User: Here is a nanobody design against the bacterial protein GrpE. How does it sit?

Target: MRRMQAEFVNFRNRTQREREGDRDRAVASVVEALLPVMDDIHWAREHGDLAEGTPFAAIADKLEQTLERFGVKRVGEVGEVFDPTVHEALMHMPADSPGVELPEGTTEMTIVQVMQPGFVVNDKVVRAARVAVADPA

Starting nanobody: QVQLVESGGGLVQPGGRLRLSCAASGFTLSEYNMQWYRQSPGTERELVAAISGGGTYIDYGDSVKGRFTISRDNAKTTVYLEMNSLKPEDTATYYCSAWNRRGFYWGRGTQVTVSS

Here is the predicted structure of the unmutated complex.
Amino acid sequence: MRRMQAEFVNFRNRTQREREGDRDRAVASVVEALLPVMDDIHWAREHGDLAEGTPFAAIADKLEQTLERFGVKRVGEVGEVFDPTVHEALMHMPADSPGVELPEGTTEMTIVQVMQPGFVVNDKVVRAARVAVADPA
Amino acid sequence: QVQLVESGGGLVQPGGRLRLSCAASGFTLSEYNMQWYRQSPGTERELVAAISGGGTYIDYGDSVKGRFTISRDNAKTTVYLEMNSLKPEDTATYYCSAWNRRGFYWGRGTQVTVSS
Repeated sequence: MRRMQAEFVNFRNRTQREREGDRDRAVASVVEALLPVMDDIHWAREHGDLAEGTPFAAIADKLEQTLERFGVKRVGEVGEVFDPTVHEALMHMPADSPGVELPEGTTEMTIVQVMQPGFVVNDKVVRAARVAVADPA
Repeated sequence: QVQLVESGGGLVQPGGRLRLSCAASGFTLSEYNMQWYRQSPGTERELVAAISGGGTYIDYGDSVKGRFTISRDNAKTTVYLEMNSLKPEDTATYYCSAWNRRGFYWGRGTQVTVSS
């Protein structure tokens, strides 16, 4: 009886974890399909085309907030230390390049521009942020 | 205002050549790092080539290394992409982009179609 109860509880817990993993994989596949849309939003913000108070900015915010409820988080910001588990370096910039401004005292490879944002679903990386990096002098 | 206008796209046979141009206005070209991206329908944009503001850093996507060459002409405020040995897989909309600490800009794109 008690041994069989423990086996039932272990089976139920394993089955629930498998279902939660299936949901995260399904959410991840949807986010992967949305990556071109998320990239367009990012590029619109960089251009200054998402003025606060416009319908486009409101729609972009609502989309991102909606994804957040499903465990989706955006990764990759200028000034962050490069982390190869969630970032991909597209360019390694010379320290004297335009747009390379590292804070005084920086000791690690640092993101100097985000070309395409990254996304994670809970602990699963859908796409690493694609970035330009620079080493401290 | 920063503006980027791509041109030079078109239809070409496999093994052919094209030269894309990106005319830049509203800024000093040497102050910007320049890039070419491409995108096929249903896919993400991928980096094709990059050249730094000083011209000392140049890099290419793995699929185009040895076939494509990026260059810049600061006097004409123009960035080029020389495309040789074109393949059907190179069919895409090609976008020019520019970035520095003030932002990240891109053009409307030019279509390249490689088909027999």

Model: All structures and binding outcomes here are computed predictions, with no assay behind them. Numbering is sequential along each chain, not by an antibody scheme.

In the nanobody's CDR3, W99 lies against target M93, V112, Q113 and M115, while F104 and Y105 reach a target helix. CDR2's Y57 rests on target M91, M93 and P94, and CDR1's N33 hydrogen-bonds to the backbone of target P98. Framework E44 forms salt bridges with target R127 and R130. This is our initial working design.

User: Nanobody S30 and E31 graze target P98, F104 rests on target W43, E46 and M115, and Y105 on target H47. Assume S30->Q, E31->L, F104->G and Y105->F are introduced. Is binding predicted to drop?

Model: Yes, it is predicted to drop, with no reliable pose. Losing the F104 ring may contribute, but the mutations cannot be separated.

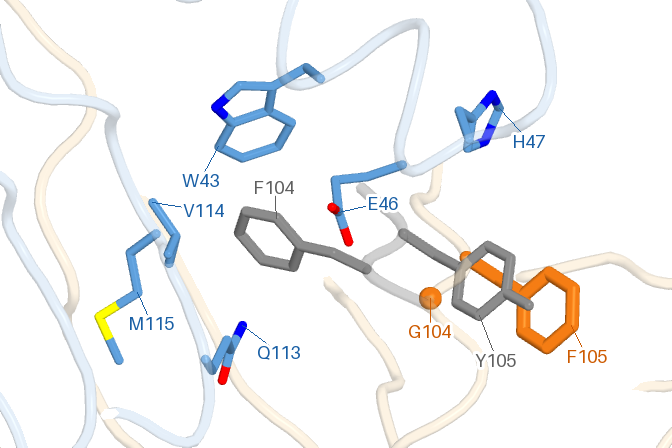
F104->G and Y105->F near target W43, E46, H47 and M115, with old side chains gray, new ones orange and target residues blue. Dashes in these pictures mark polar contacts in a single prediction; a bond that most other predictions lack is treated as absent in the text.

User: CDR2's G54 has no stable target contact. Any binding benefit from G54->R?

Model: None. On this design it is a large predicted liability. The mutant has no dependable pose, so contacts cannot explain why.

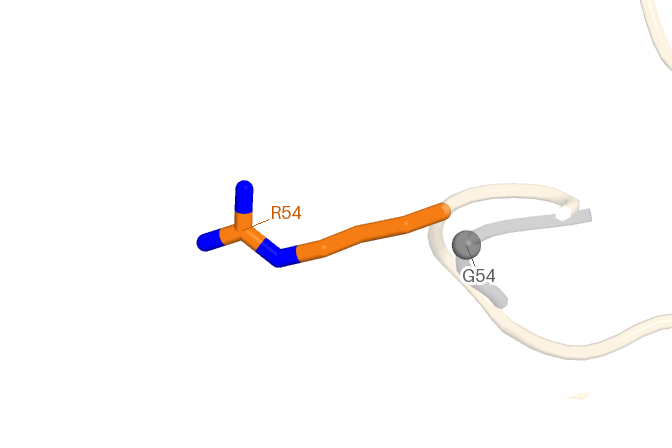
G54->R, with no target residue near enough to draw.

User: CDR3's N100 leans on target P98. Rate N100->F: helps, hurts, or neutral?

Model: It hurts predicted binding badly, and the placement becomes uncertain. The bulky ring may fit poorly beside the target loop in this setting.

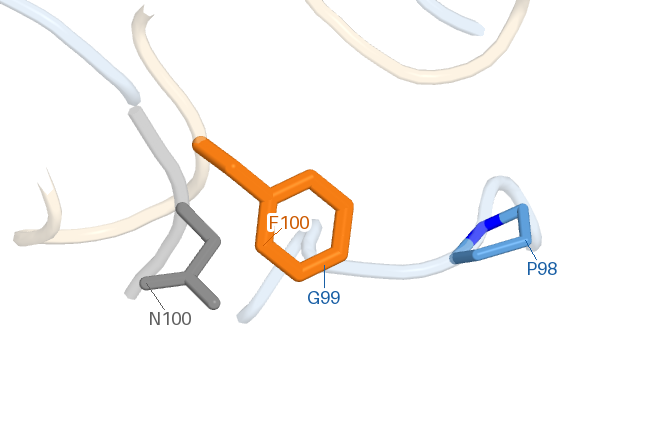
N100->F beside target P98 and G99.

User: Suppose Y105, which lies against target H47, is changed alone, Y105->S. Does predicted binding fall?

Model: Yes, it falls, with no trustworthy pose. Serine is probably too small to replace the ring's contact with the histidine.

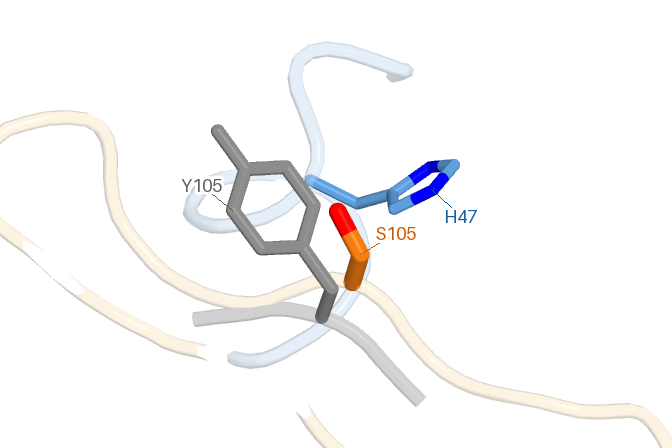
Y105->S beside target H47.

User: CDR2's S52 just brushes target M93. Any benefit from S52->D?

Model: Yes, a predicted benefit, and this mutant becomes the working design. D52 sits against target S97 and hydrogen-bonds to it. Nanobody R101 gains a backbone hydrogen bond with target G99, and W99 reaches target V100. Nanobody N100 shifts from target P98 to G99, while N33 loses its bond to P98. The carboxylate, a good hydrogen-bond acceptor, likely helps anchor this target loop.

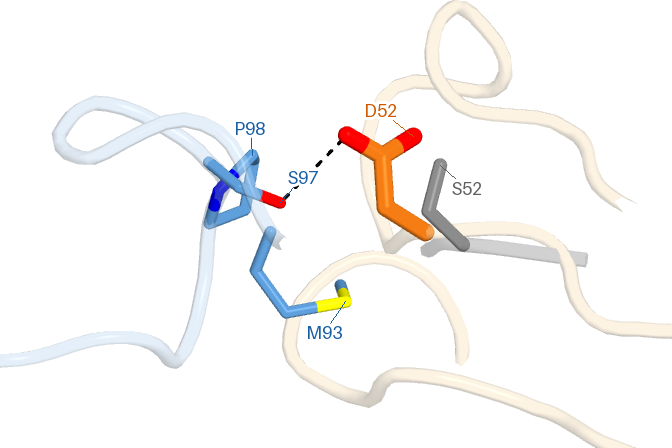
S52->D near target M93, S97 and P98.

User: Nanobody N33 now touches target M93, and Y57 lies along target H92 to P94, bonding to the H92 backbone. D52 holds target S97, and N100 meets target G99. How do N33->I, D52->G, Y57->R and N100->S rate together?

Model: They hurt predicted binding greatly, leaving no clear pose. Removing both the aspartate and the tyrosine ring plausibly loosens CDR2's hold.

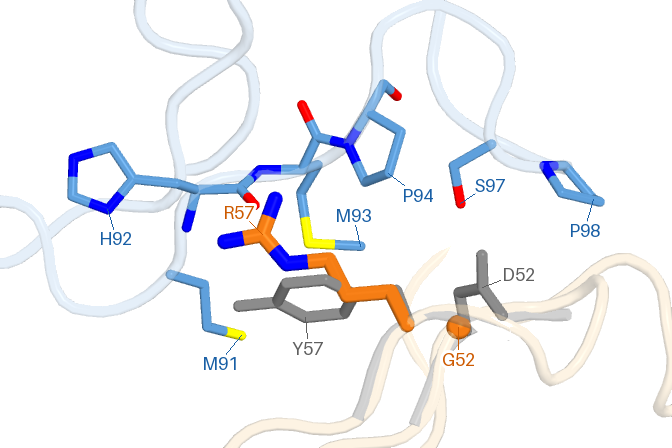
Y57->R and D52->G, overlaid on the working design's pose, near target H92, M93, P94 and S97.

User: CDR2's G53 only skims target P98. With G53->A, is binding expected to drop?

Model: Yes, it is expected to drop steeply, with no settled pose. Since only a methyl group is added, the loop may need glycine's backbone freedom or lack of bulk.

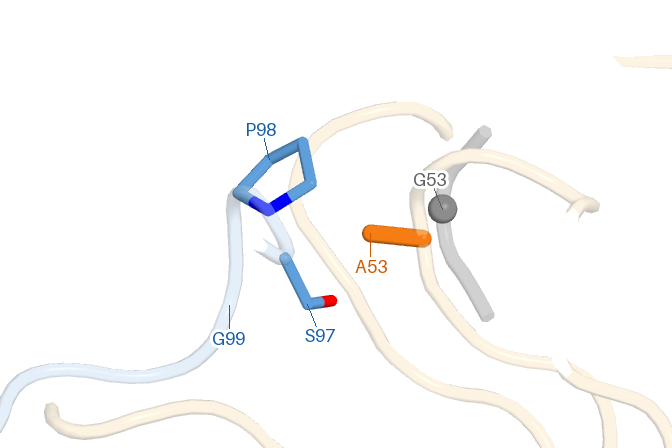
G53->A near target S97, P98 and G99.

User: Nanobody D52 and Y57 bond to target S97 and H92, W99 covers the target patch around V112, and F104 touches target E46, Q113 and M115. Anything to gain from D52->E, Y57->W, W99->Y and F104->R?

Model: No, they are a major predicted liability, and no pose is credible. Most of these swaps keep similar chemistry, so exact size and shape may matter.

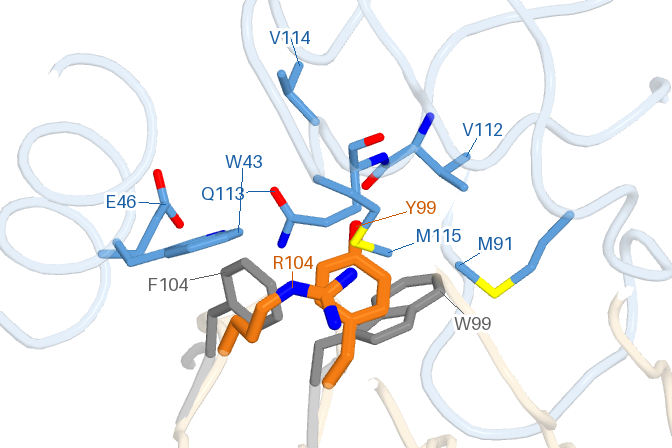
W99->Y and F104->R, overlaid on the working design's pose, near target E46, V112, Q113 and M115.

User: Nanobody N33 meets target M93, D52 bonds to target S97, G54 now grazes target P98, and F104 rests by target E46. Do N33->D, D52->F, G54->L and F104->Y help or hurt?

Model: They hurt severely in the prediction, and the binding mode is unresolved. Phenylalanine cannot make D52's hydrogen bond, which is one possible cause.

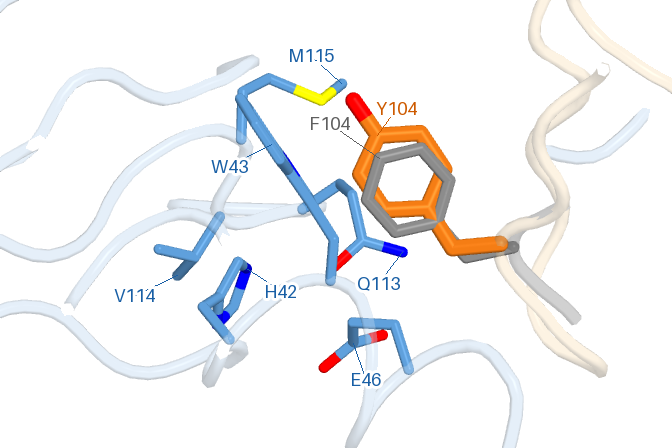
F104->Y, overlaid on the working design's pose, near target W43, E46, Q113 and M115.

User: Nanobody G53 and Y105 lightly touch target P98 and H47 respectively, Y57 bonds to target H92, and F104 meets target M115. Given G53->K, Y57->F, F104->L and Y105->Q, does predicted binding weaken?

Model: Yes, predicted binding weakens sharply, without a reliable pose. Losing G53 and the Y57 hydroxyl could both contribute.

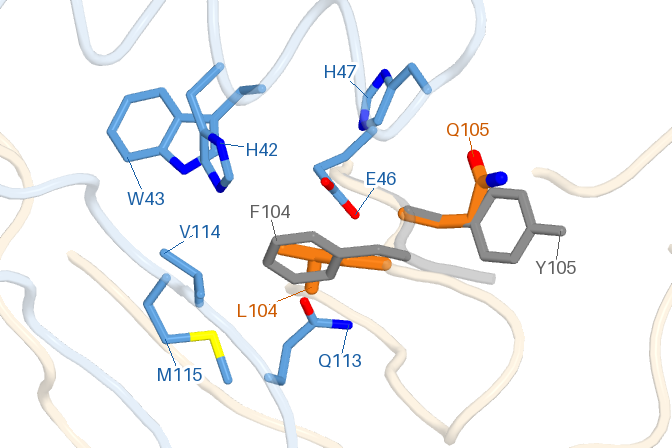
F104->L and Y105->Q, overlaid on the working design's pose, near target E46, H47 and M115.

User: With D52 present, nanobody N100 rests on target G99. Any benefit from N100->F here?

Model: None, it is a predicted liability. F100 contacts target P98 and G99, but nanobody D52 loses its bond to target S97, and nanobody Q35 and W99 let go of target M91 and M115 respectively. The ring seems to gain local contact at its neighbours' expense.

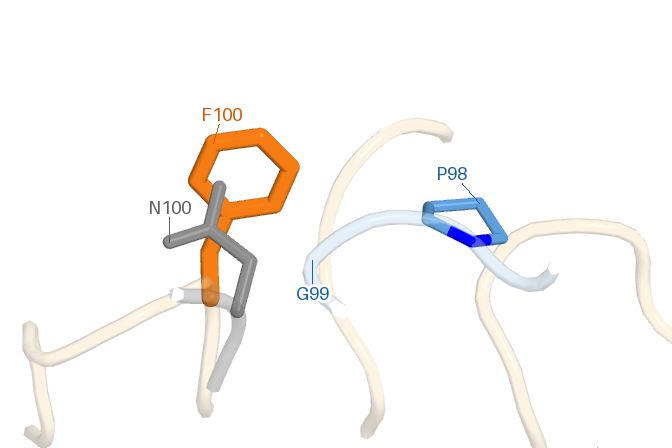
N100->F against target P98 and G99.

User: Nanobody D52 holds target S97, G53 and G54 skim target P98, and W99 spans target M93 to M115. What is the verdict on D52->N, G53->A, G54->K and W99->F?

Model: They hurt predicted binding heavily, and no pose stands out. G53->A is damaging alone, so this says little about the others.

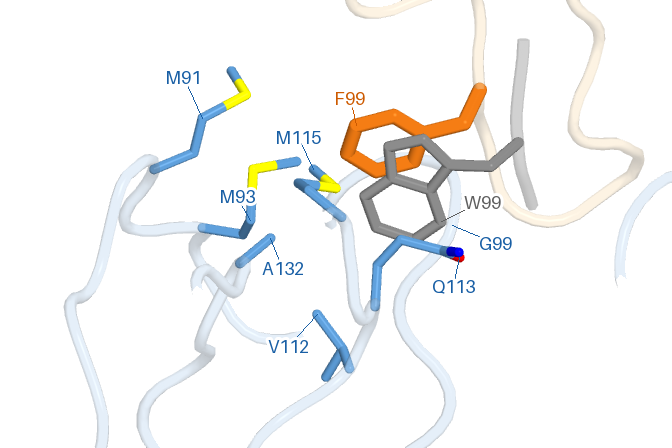
W99->F near target M93, V112, Q113 and M115.

User: Nanobody E31 and G54 brush target P98, Y57 lines target H92 to P94, and F104 touches target Q113. Assume E31->R, G54->R, Y57->K and F104->P. Is binding predicted to drop?

Model: Yes, a large drop is predicted, with the placement uncertain. Lysine lacks tyrosine's flat face and proline could distort CDR3, though neither is tested alone.

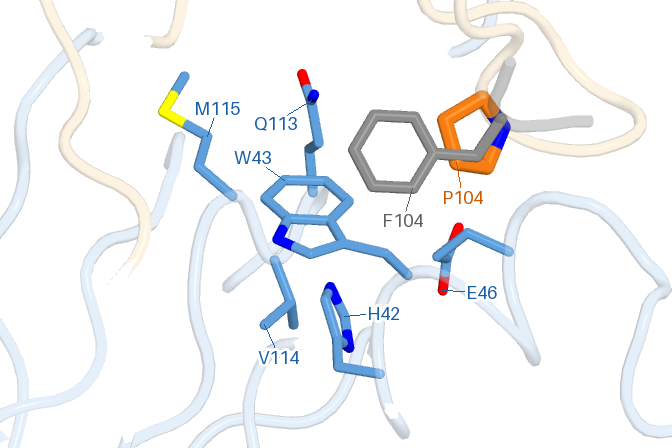
F104->P near target W43, E46, Q113 and M115.

User: Nanobody S30 and Y105 graze target P98 and H47, while D52 and Y57 bond to target S97 and H92. Any benefit from S30->R, D52->E, Y57->E and Y105->I?

Model: None. The predicted loss is large and no pose is dependable. Glutamate at 57 may be a poor partner for the target's methionine and proline.

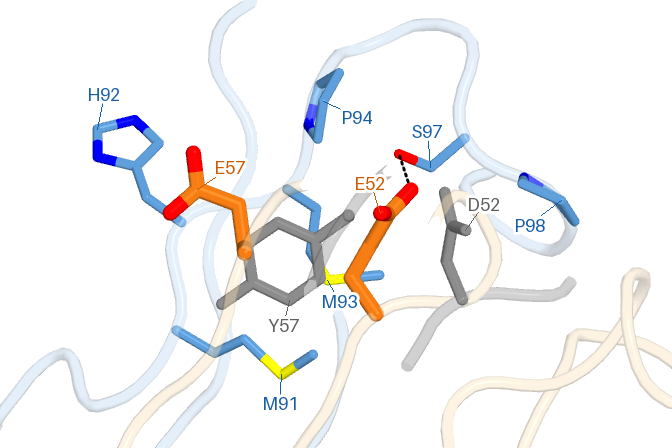
D52->E and Y57->E near target H92, M93, P94 and S97.

User: Nanobody G53 skims target P98, W99 covers target V112, N100 meets target G99, and F104 meets target E46. Rate G53->A, W99->L, N100->F and F104->E.

Model: They hurt the prediction badly, giving no clear pose. G53->A and N100->F each do harm alone, and E104 might also be repelled by target E46.

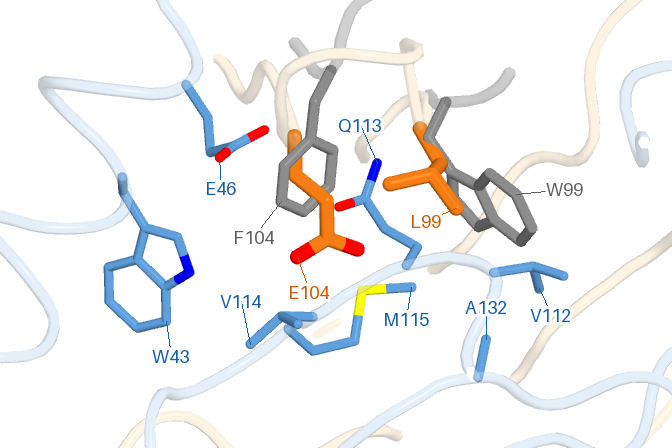
W99->L and F104->E, overlaid on the working design's pose, near target E46, V112, Q113 and M115.

User: Nanobody W99 touches target M93, V100, V112, Q113, M115 and A132. Does W99->I alone lower predicted binding?

Model: Yes, it lowers predicted binding drastically, with no convincing pose. Isoleucine is hydrophobic too, so the patch probably needs tryptophan's broad ring.

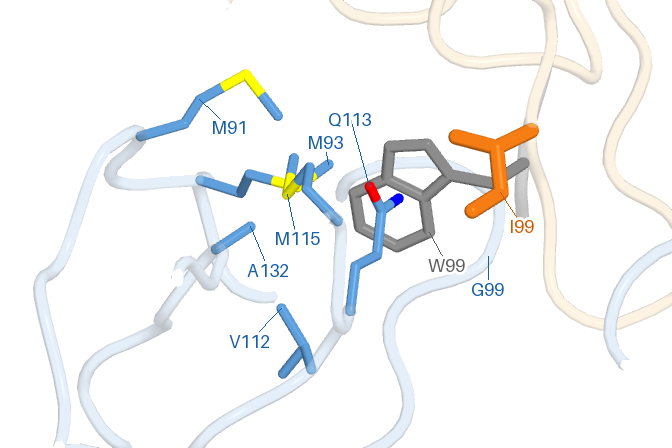
W99->I near target M93, V112, Q113, M115 and A132.

User: Nanobody G54 grazes target P98, N100 rests on target G99, G103 has no stable contact, and F104 touches target E46, Q113 and M115. Any benefit from G54->R, N100->F, G103->T and F104->Q?

Model: Yes, a large predicted benefit, making this the working design. R54 forms a salt bridge and a backbone hydrogen bond with target D96, and lies against target P98. F100 rests on target G99, T103 makes no lasting contact, and Q104 only brushes target E46, Q113 and V114.

Nanobody N33 trades target M93 for its earlier bond to P98. Nanobody Q35 hydrogen-bonds to target Q113 and leaves target M91, which nanobody L47 now touches, while W99 loses target M115.

The charge pairing is an appealing explanation, but no single mutation can take the credit. G54->R alone on the starting design and N100->F alone on either earlier design are predicted to hurt, so context appears to matter.

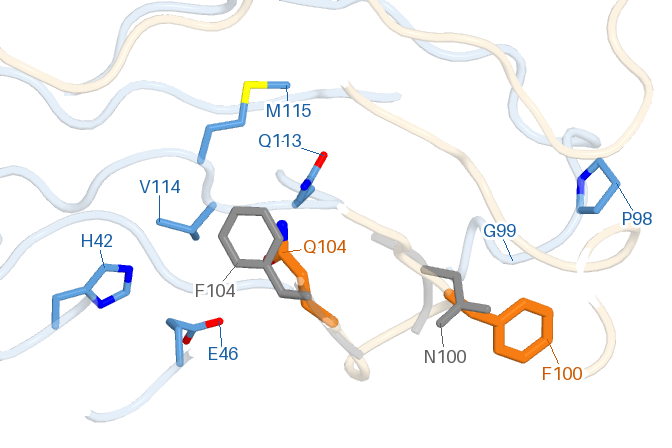
F104->Q and N100->F near target E46, P98, G99, Q113 and V114.

User: Which design is best overall?

Model: The one carrying S52->D, G54->R, N100->F, G103->T and F104->Q. It is predicted to bind far better than the start, though its modelled interface is only moderately confident.

Final nanobody: QVQLVESGGGLVQPGGRLRLSCAASGFTLSEYNMQWYRQSPGTERELVAAIDGRGTYIDYGDSVKGRFTISRDNAKTTVYLEMNSLKPEDTATYYCSAWFRRTQYWGRGTQVTVSS

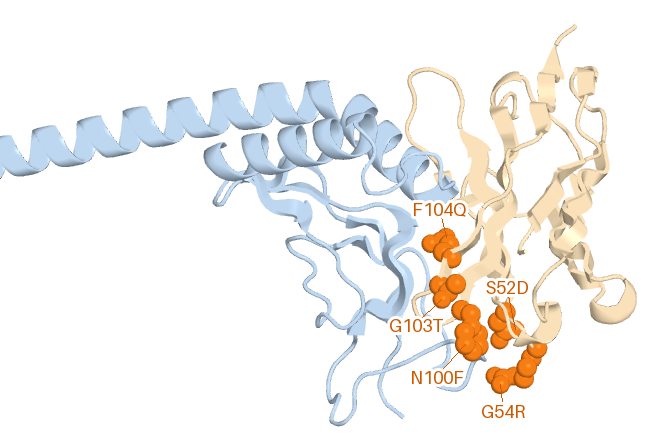
The final complex, with the target pale blue, the nanobody pale orange and side chains that differ from the start as orange spheres.

User: So what does this target want from a binder?

Model: The predictions favor tryptophan at nanobody position 99, against target V100, V112 and Q113. In CDR2 they favor aspartate at 52 to bond with target S97, glycine at 53, and tyrosine at 57 along target H92 to P94, though 57 is never varied alone.

Arginine at 54, pairing with target D96, and phenylalanine at 100 are favored only in combination with T103 and Q104, which also shows that 104 need not be aromatic.

The framework contributes untested contacts. Nanobody L47 covers target M91 and M115, W106 meets target E46 and H47, R108 pairs with target D49, and E44 pairs with target R127 and R130 despite the like charge of target D39 nearby.

The predictions argue against shrinking W99, adding a side chain at 53, putting serine at 105, or giving up the bond from D52 to target S97.